Target: type II toxin-antitoxin system RelE/ParE family toxin, from the Rhizobium/Agrobacterium group (the sequence may be one domain of it).

Target sequence: MPAKLFWTPKARVDVKSIYIKMREEQPRSSDRYFANIRRKVELLIEHPRLGERHPEVFRTARMLVEAPYVILYEIRPDTDDGPIDTVEIVRVVDGRRDLSALYKT

Starting binder sequence: MIEQTYNRVVKNTDGEEVPVKAVARYEPGDEVATIRITADDGGERVDIEAEVSLKGEVLRISDLNAIEDPRQFVYDDLFEDVAEAFAEFLNQ

Modelled complex:
């Protein structure tokens, strides 16, 4: 069965914040950019392990880049092989910022 | 199965008011409920679903029609509103 895709509420807030910022700064580019994010997320359904592990961000983190932003996500089960049940988009953030802020506990 | 329908109006990113249907569902014994939001936003279908706690907290969101317009984030606040109303209904 294909993996189910979910978004955390915080990842949805992240996307909202990006849209608002782009509308102010680069309004003509925003639709293309979000289409590119959507396409990357759809690739994760087909290829859940496409993003490399980034445990320095948080233990189960995987990352896929859509510059200047990164898509932080998890897969379940958190394995290197075998079938995947879910892909969950945890955050969508500017890759130039200190990603350790997501890791701080 | 317990089900309630909520009709709301959401202002989209263009400032237009969009009528929205939210259907909350709960199977007694489950730890979560679901809320499915549907609307026609200027000819674009909105069909998103959230899992919510019985205290009204949104836990995760999915897009049921596989096409996501990033402007659809305007509907996310409705999940919280409906989750609160449904939790109150269940507590009767």
């Amino acid at each position: 069965m294909p993996a189910k895709l979910f978004w955390t509420p915080k990842a949805r807030v992240d996307v909202k914040s990006i849209y608002i910022k782009m509308r102010e700064e680069q309004p003509r580019s925003s639709d293309r950019y979000f289409a590119n994010i959507r396409r990357k997320v759809e690739l994760l359904i087909e290829h859940p392990r496409l993003g490399e592990r980034h445990p320095e961000v948080f233990r189960t983190a995987r990352m896929l880049v859509e510059a200047p932003y990164v898509i932080l996500y998890e897969i379940r089960p958190d394995t290197d092989d075998g079938p995947i049940d879910t892909v969950e988009i945890v955050r969508v953030v500017d890759g130039r910022r200190d990603l350790s802020a997501l890791y701080k506990t | 199965m317990i089900e309630q329908t909520y009709n709301r109006v959401v202002k989209n990113t263009d400032g237009e008011e969009v009528p929205v249907k939210a259907v909350a569902r709960y199977e007694p014994g489950d730890e979560v409920a679901t809320i499915r939001i549907t609307a026609d936003d200027g000819g674009e279908r909105v069909d998103i679903e959230a899992e919510v706690s019985l205290k009204g907290e949104v836990l995760r969101i999915s897009d049921l029609n596989a096409i996501e317009d990033p402007r659809q984030f305007v509907y996310d606040d409705l999940f919280e509103d409906v989750a609160e109303a449904f939790a109150e209904f269940l507590n009767q």

Every structure and every outcome below is a structure model's prediction, and none has been tested in the lab.

## Round 1: R60A + D77G

R60 is on the binder's strand 5, where it packs against the target's F6 and forms a salt bridge with the target's E88, despite sitting near the like-charged R76. D77, on helix 1, only grazes the target's K16. The swaps put alanine at 60 and glycine at 77.

The pair underperforms the starting design in silico, so the start remains the best design so far. A60 still reaches F6, but its link to E88 is gone, and G77 has no lasting contact. The likely reason is lost charge: neither new residue can pair with an oppositely charged partner.

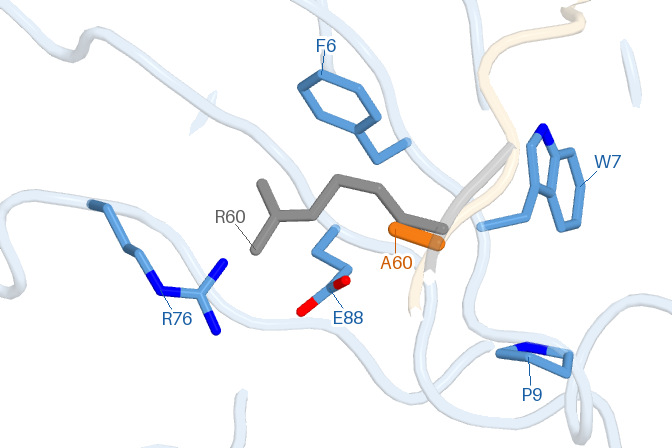
Close-up of R60A, with the old side chain in gray, the new one in orange and the target's F6, W7, P9, R76 and E88 in blue. Only one of the repeated predictions is pictured each time, with dashes for its possible hydrogen bonds; the text counts only contacts that most of the models share.

## Round 2: A66K + F73L

Here the binder's A66, in a loop, becomes lysine, and F73, on helix 1, becomes leucine. A66 lightly touches the target's R38 and E42, while F73 lies against the target's K16.

In silico, this variant performs about the same as the best design so far, which is kept. K66 loses its light contacts. L73 still covers K16 and adds the target's V15, though D76 elsewhere on the binder no longer packs against R12. Leucine is also greasy, which probably helps it stand in for phenylalanine here.

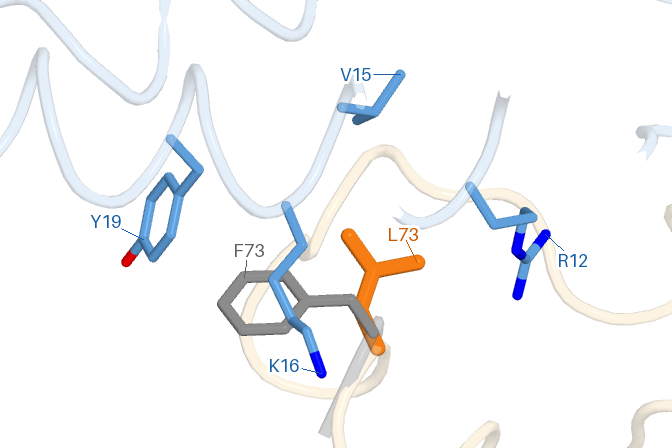
Close-up of F73L beside the target's R12, V15, K16 and Y19.

## Round 3: I61D + P70L

I61 is on the binder's strand 5. Its backbone hydrogen-bonds to the backbone of the target's W7, and its side chain packs on R12. P70, on helix 1, rests against the target's F34. The swaps bring in aspartate at 61 and leucine at 70.

This variant underperforms by a wide margin in silico, and the best design so far is unchanged. The model no longer places the binder with confidence, so there are no new contacts to interpret. Trading a greasy side chain for a charged one at 61 is a plausible cause, but P70L changes at the same time.

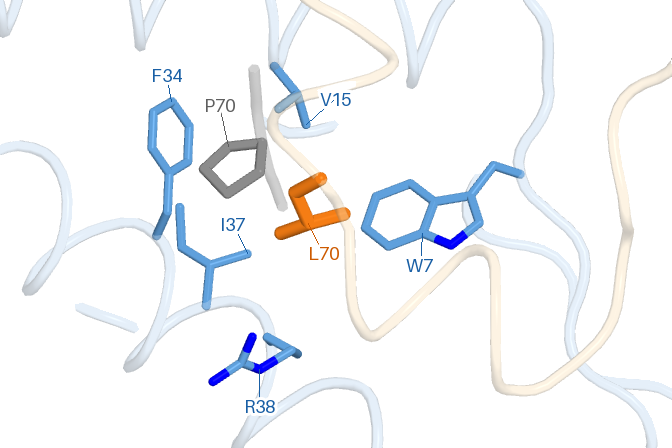
Close-up of P70L with the target's W7, V15, F34, I37 and R38.

## Round 4: E68K + D76P

E68 is a loop residue that just reaches the target's R38. D76, on helix 1, packs on the target's R12 and forms a salt bridge with it. E68 becomes lysine and D76 becomes proline.

The best design so far holds its place, because the double swap underperforms it in silico. K68 still only brushes R38, now with a matching positive charge, and P76 touches R12 without the salt bridge. Both changes make the charge pairing less favorable, which may explain the drop, though their shares can't be separated.

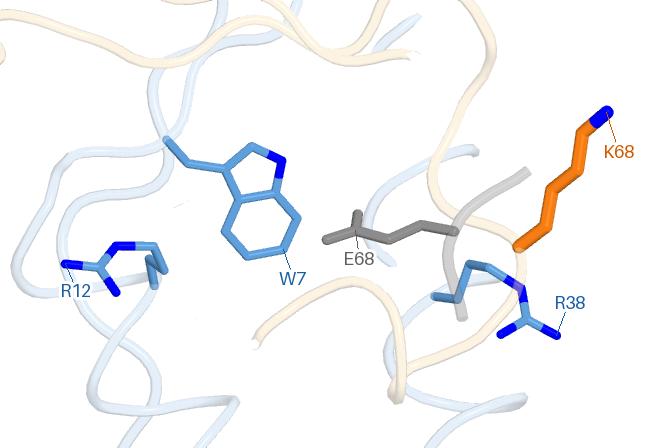
Close-up of E68K near the target's W7, R12 and R38.

## Round 5: I61Q + F73I

Two positions seen earlier change again. I61 still pairs with W7 through its backbone and packs on R12, and F73 still covers K16. This time the binder receives glutamine at 61 and isoleucine at 73.

The result falls far short of the best design so far in silico, and the swaps are dropped. Once more the predicted pose is too uncertain to yield contacts. Glutamine is polar where isoleucine was greasy, a possible reason that also fits the aspartate tried earlier at 61.

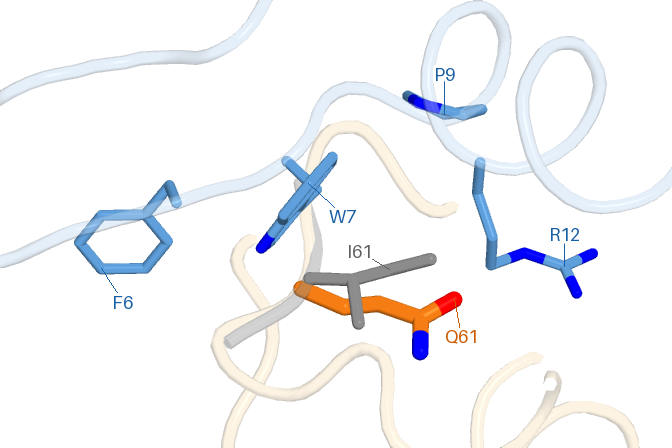
Close-up of I61Q with the target's F6, W7, P9 and R12.

## Round 6: I67A + E68F

These neighbors share a binder loop. I67 packs on the target's R38, and E68 only skims that same residue. The swaps shrink 67 to alanine and place phenylalanine at 68.

This variant strongly outperforms in silico and becomes the best design so far. A67 now hardly meets R38, but F68 covers the target's W7, I37 and R38, and its backbone hydrogen-bonds to R38. A large aromatic side chain can bury more greasy surface than glutamate, which is the likely gain, although the smaller residue at 67 may contribute too.

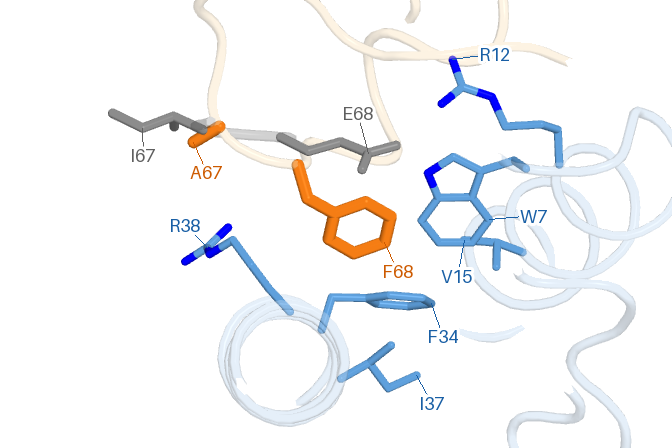
Close-up of I67A and E68F around the target's W7, R12, V15, F34, I37 and R38.

## Round 7: T13E + F73H

T13, in a binder loop, lightly touches the target's R23. In the current design, F73 covers the target's R12, V15 and K16. The swaps introduce glutamate at 13 and histidine at 73.

The variant underperforms in silico, and the best design so far stays. E13 has no steady contact, and H73 keeps only K16. Elsewhere, R60 gains a salt bridge with E88, while D63 and D77 lose theirs with R12 and K16. Histidine is more polar than phenylalanine, so it may suit this partly greasy patch less well.

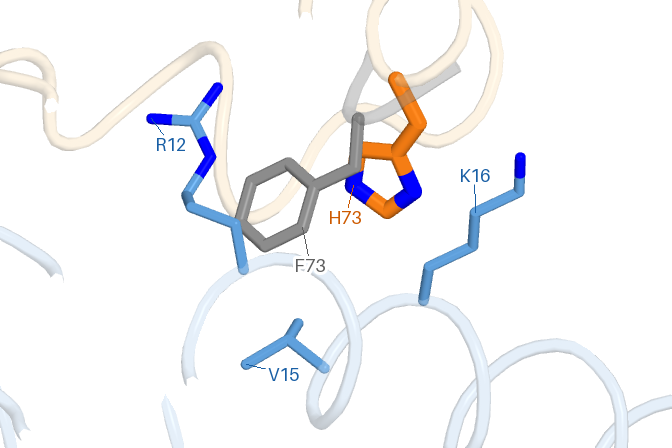
Close-up of F73H against the target's R12, V15 and K16.

## Round 8: F68E + P70A

F68 packs on the target's W7, I37 and R38, with a backbone hydrogen bond to R38. P70 lies against Y19 and F34. Glutamate returns at 68, and alanine replaces proline at 70.

In silico the pair underperforms, leaving the best design so far as it was. E68 merely grazes F34, whereas A70 keeps both of its predecessor's contacts. The binder's D63 gains a salt bridge with R38, but R71 lets go of Y19. The lost aromatic surface at 68 is the more visible change, though P70A can't be ruled out.

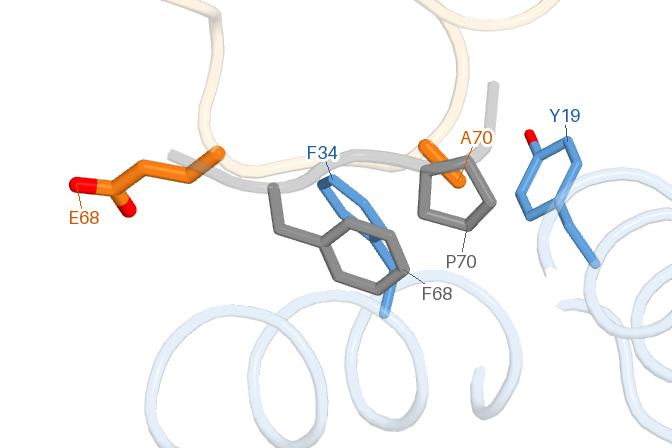
Close-up of F68E and P70A, the old binder laid onto the new pose, with the target's Y19 and F34.

## Round 9: T13D + R60Y

The binder's T13 still only touches R23, and R60 packs on F6 with the like-charged R76 close by. Aspartate goes in at 13 and tyrosine at 60.

This combination greatly underperforms the best design so far in silico and is not carried forward. Yet the new contacts look attractive: D13 forms a salt bridge with R23 and a hydrogen bond to Y19, while Y60 packs on F6 and E88 and hydrogen-bonds to E88. The contacts don't explain the size of the fall.

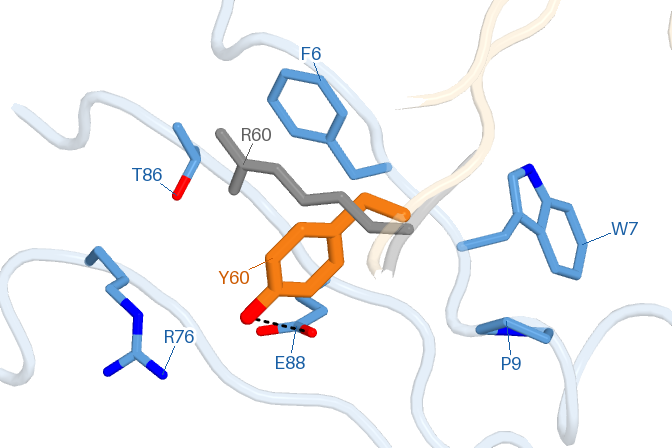
Close-up of R60Y with the target's F6, W7, P9, R76, T86 and E88.

## Round 10: F68T + F73Q

Both of the binder's phenylalanines at this site change together. F68 covers W7, I37 and R38 and has its backbone bond to R38; F73 covers R12, V15 and K16. Threonine replaces the first and glutamine the second.

In silico, the double swap lands far below the best design so far, which remains in place. T68 reaches only W7. Q73 keeps R12 and V15 and hydrogen-bonds to the backbone of K16. Two more polar side chains probably cover the greasy surface less well, but the effect can't be divided between them.

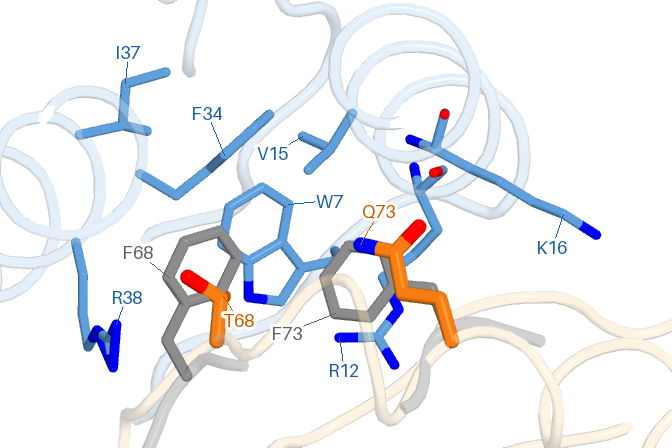
Close-up of F68T and F73Q among the target's W7, R12, V15, K16, F34, I37 and R38.

## Round 11: I61P + F73S

I61 again contributes its backbone bond to W7 and its packing on R12, and F73 its cover over R12, V15 and K16. Proline is placed at 61, with serine at 73.

The variant underperforms heavily in silico, so the best design so far stands. No trustworthy pose emerges, and the new contacts are unknown. Proline often disrupts strands, a likely problem at a strand position, but the small, polar serine could also be responsible.

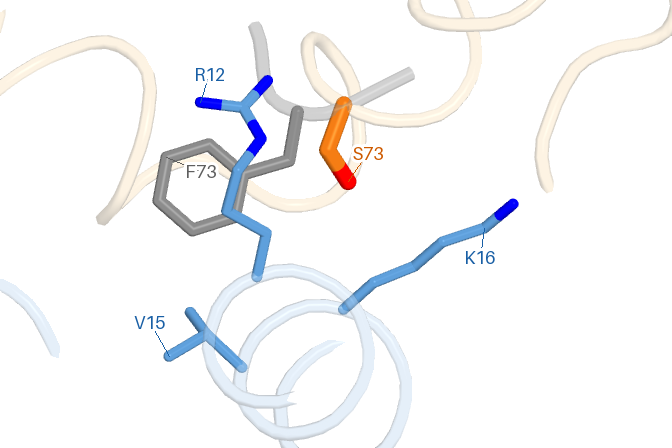
Close-up of F73S with the target's R12, V15 and K16.

## Round 12: T13H + R60M

T13 has only its slight touch on R23, and R60 its packing on F6 near R76. The swaps are histidine at 13 and methionine at 60.

Despite some added contacts, this variant is far behind the best design so far in silico and is set aside. H13 packs on Y19 and R23 and hydrogen-bonds to R23; M60 still packs on F6. Methionine lacks arginine's positive charge, as did the alanine and tyrosine tried at 60, so that loss may matter. The contacts alone don't settle it.

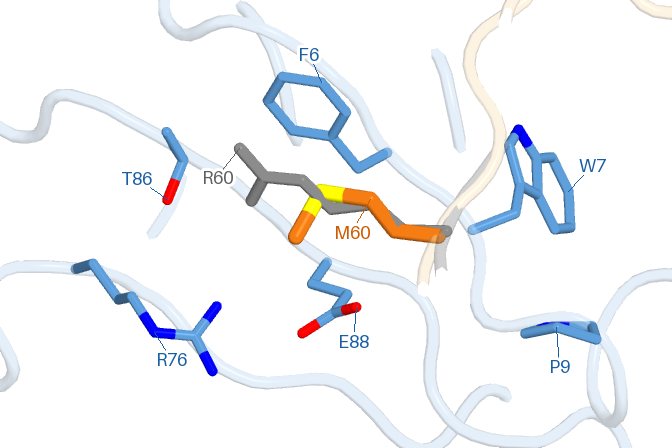
Close-up of R60M with the target's F6, W7, P9, R76, T86 and E88.

## Round 13: T13L + S62R

T13 is still barely in contact with R23. S62, on the binder's strand 5, packs on the target's F6. Leucine now takes position 13, and arginine takes 62.

The pair outperforms in silico and becomes the best design so far. L13 packs on the target's Y19 and I20, while R62 keeps F6 despite lying near the like-charged K4. Greasy leucine plausibly suits Y19 and I20 better than threonine does, but S62R may share the credit.

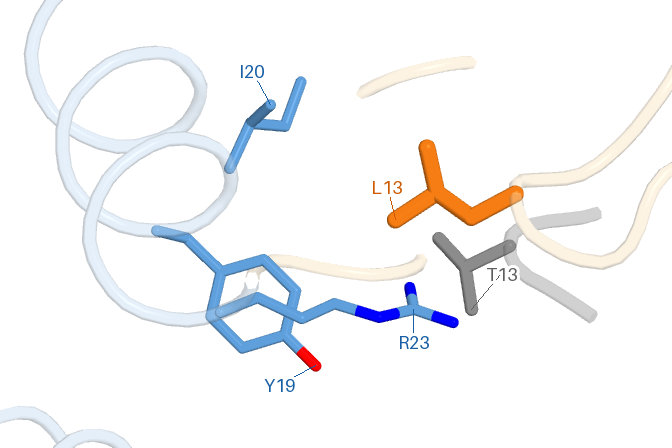
Close-up of T13L with the target's Y19, I20 and R23.

## Round 14: R60Y + A67V

In this design R60 packs on F6 and has a salt bridge with E88, with R76 nearby. A67 lightly touches R38. Tyrosine is tried again at 60, now alongside valine at 67.

It underperforms in silico, and the best design so far is retained. Y60 packs on E88 but no longer on F6, and V67 finds no steady partner. Tyrosine can't replace arginine's positive charge beside E88, a probable cost, though A67V may add to it.

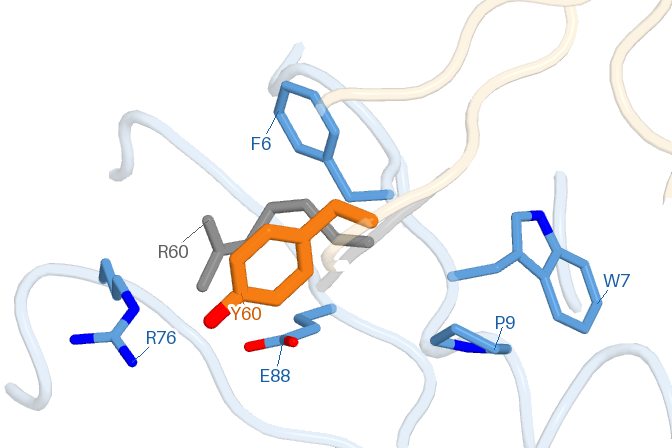
Close-up of R60Y with the target's F6, W7, P9, R76 and E88.

## Round 15: D14W + A67D

D14, in a binder loop, forms a salt bridge with the target's R23, and A67 just meets R38. The swaps are tryptophan at 14 and aspartate at 67.

The variant does far worse than the best design so far in silico and goes no further. The model gives no dependable placement for either new residue. Tryptophan carries no charge to pair with R23, which may be part of the problem; A67D leaves the cause open.

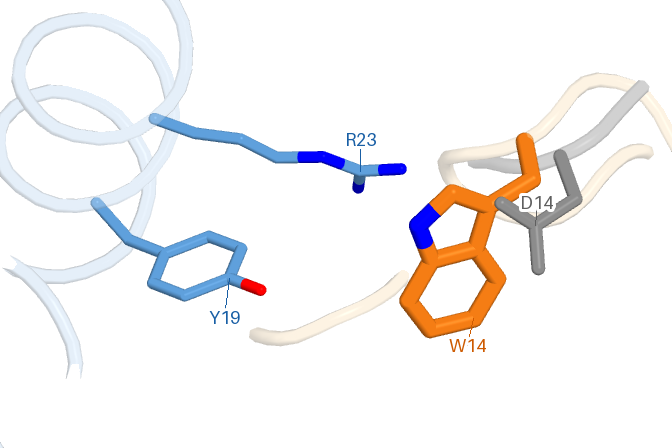
Close-up of D14W, the variant laid onto the earlier design's pose, with the target's Y19 and R23.

## Round 16: Q72T + F73L

Q72, on helix 1, has no steady contact with the target, while its neighbor F73 covers R12, V15 and K16. Threonine replaces Q72, and leucine is tried again at 73.

This variant outperforms in silico and is now the best design so far. T72 hydrogen-bonds to R12, and L73 keeps all three of phenylalanine's contacts. Elsewhere L13 gains R23, R62 gains K4 and A67 gains E42, while R71 loses Y19. The new hydrogen bond is a likely contributor, but the two swaps aren't separated.

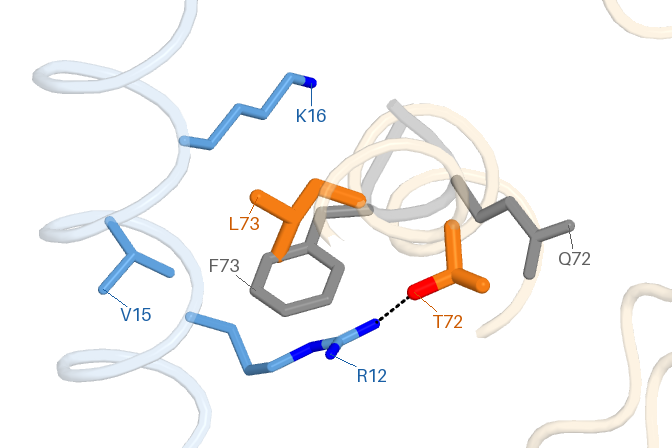
Close-up of Q72T and F73L with the target's R12, V15 and K16.

## Round 17: A67R + P70R

A67 now packs on the target's E42, and P70 on Y19 and F34. Both binder residues become arginine.

The double swap underperforms in silico, so the best design so far is kept. R67 gains a salt bridge with E42 but sits close to the like-charged R38. R70 keeps Y19 and F34 and adds a hydrogen bond to Y19. Meanwhile L13 loses R23, F68 loses I37 and L73 loses V15. Repulsion between R67 and R38 may offset the local gains.

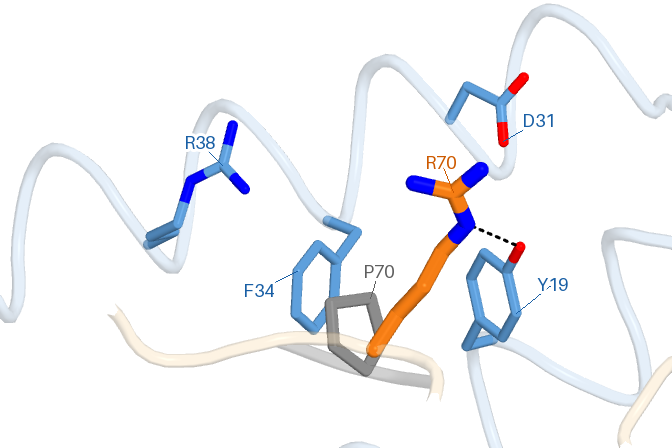
Close-up of P70R with the target's Y19, D31, F34 and R38.

## Round 18: V58L + L59G

V58, in a binder loop, packs on the target's P9. L59, on strand 5, only skims T8 and P9. Leucine goes in at 58 and glycine at 59.

In silico, the variant is about level with the best design so far, which is not replaced. L58 and G59 each touch P9 only lightly, and R62 no longer packs on K4. Since little changes overall, these contacts at P9 may matter less than others.

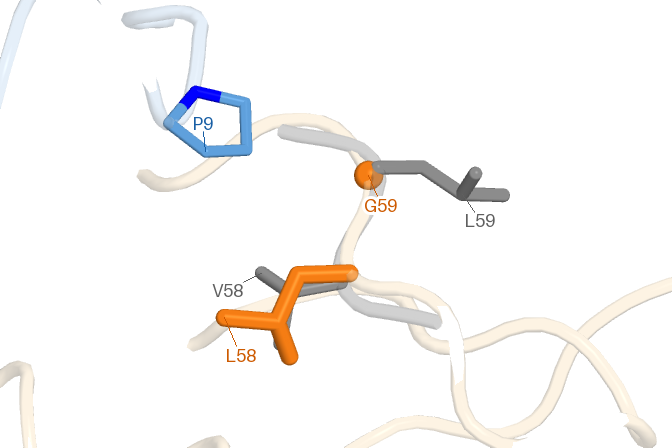
Close-up of V58L and L59G beside the target's P9.

## The final design

The overall best is the design from round 16, which far outperforms the start in silico. It carries T13L, S62R, I67A, E68F, Q72T and F73L.

Final binder sequence: MIEQTYNRVVKNLDGEEVPVKAVARYEPGDEVATIRITADDGGERVDIEAEVSLKGEVLRIRDLNAAFDPRTLVYDDLFEDVAEAFAEFLNQ

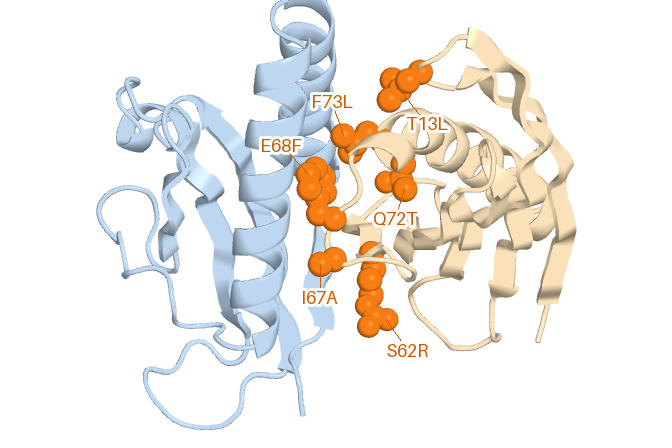
The whole final complex, with the target in pale blue, the binder in pale orange and the side chains that differ from the start as orange spheres.

## What this target wants from a binder

The predictions favor a greasy center with well-placed charges around it. At binder position 68, they favor a large aromatic side chain over the target's W7, I37 and R38; lysine, glutamate and threonine all appear in weaker variants. Position 73 favors a greasy residue over R12, V15 and K16. Leucine serves well, while histidine, glutamine and serine appear in losing pairs. Isoleucine also lost, but only alongside a swap at 61.

Isoleucine at 61 looks worth protecting: every pair that replaces it loses the confident pose. At 13, leucine is favored beside Y19, while acidic residues and histidine fare poorly even when they gain contacts with R23.

For charge, the predictions favor keeping arginine at 60, near E88, and acidic residues at 14 and 76, facing R23 and R12. Threonine at 72 adds a plausible hydrogen bond to R12. Extra positive charge near R38 is best avoided.

Alanine at 67 and proline at 70 are also safest left alone, though the contacts don't fully show why. Positions 58 and 59 seem more forgiving. Because the swaps came in pairs, most of these lessons are leads to test one at a time, not settled rules.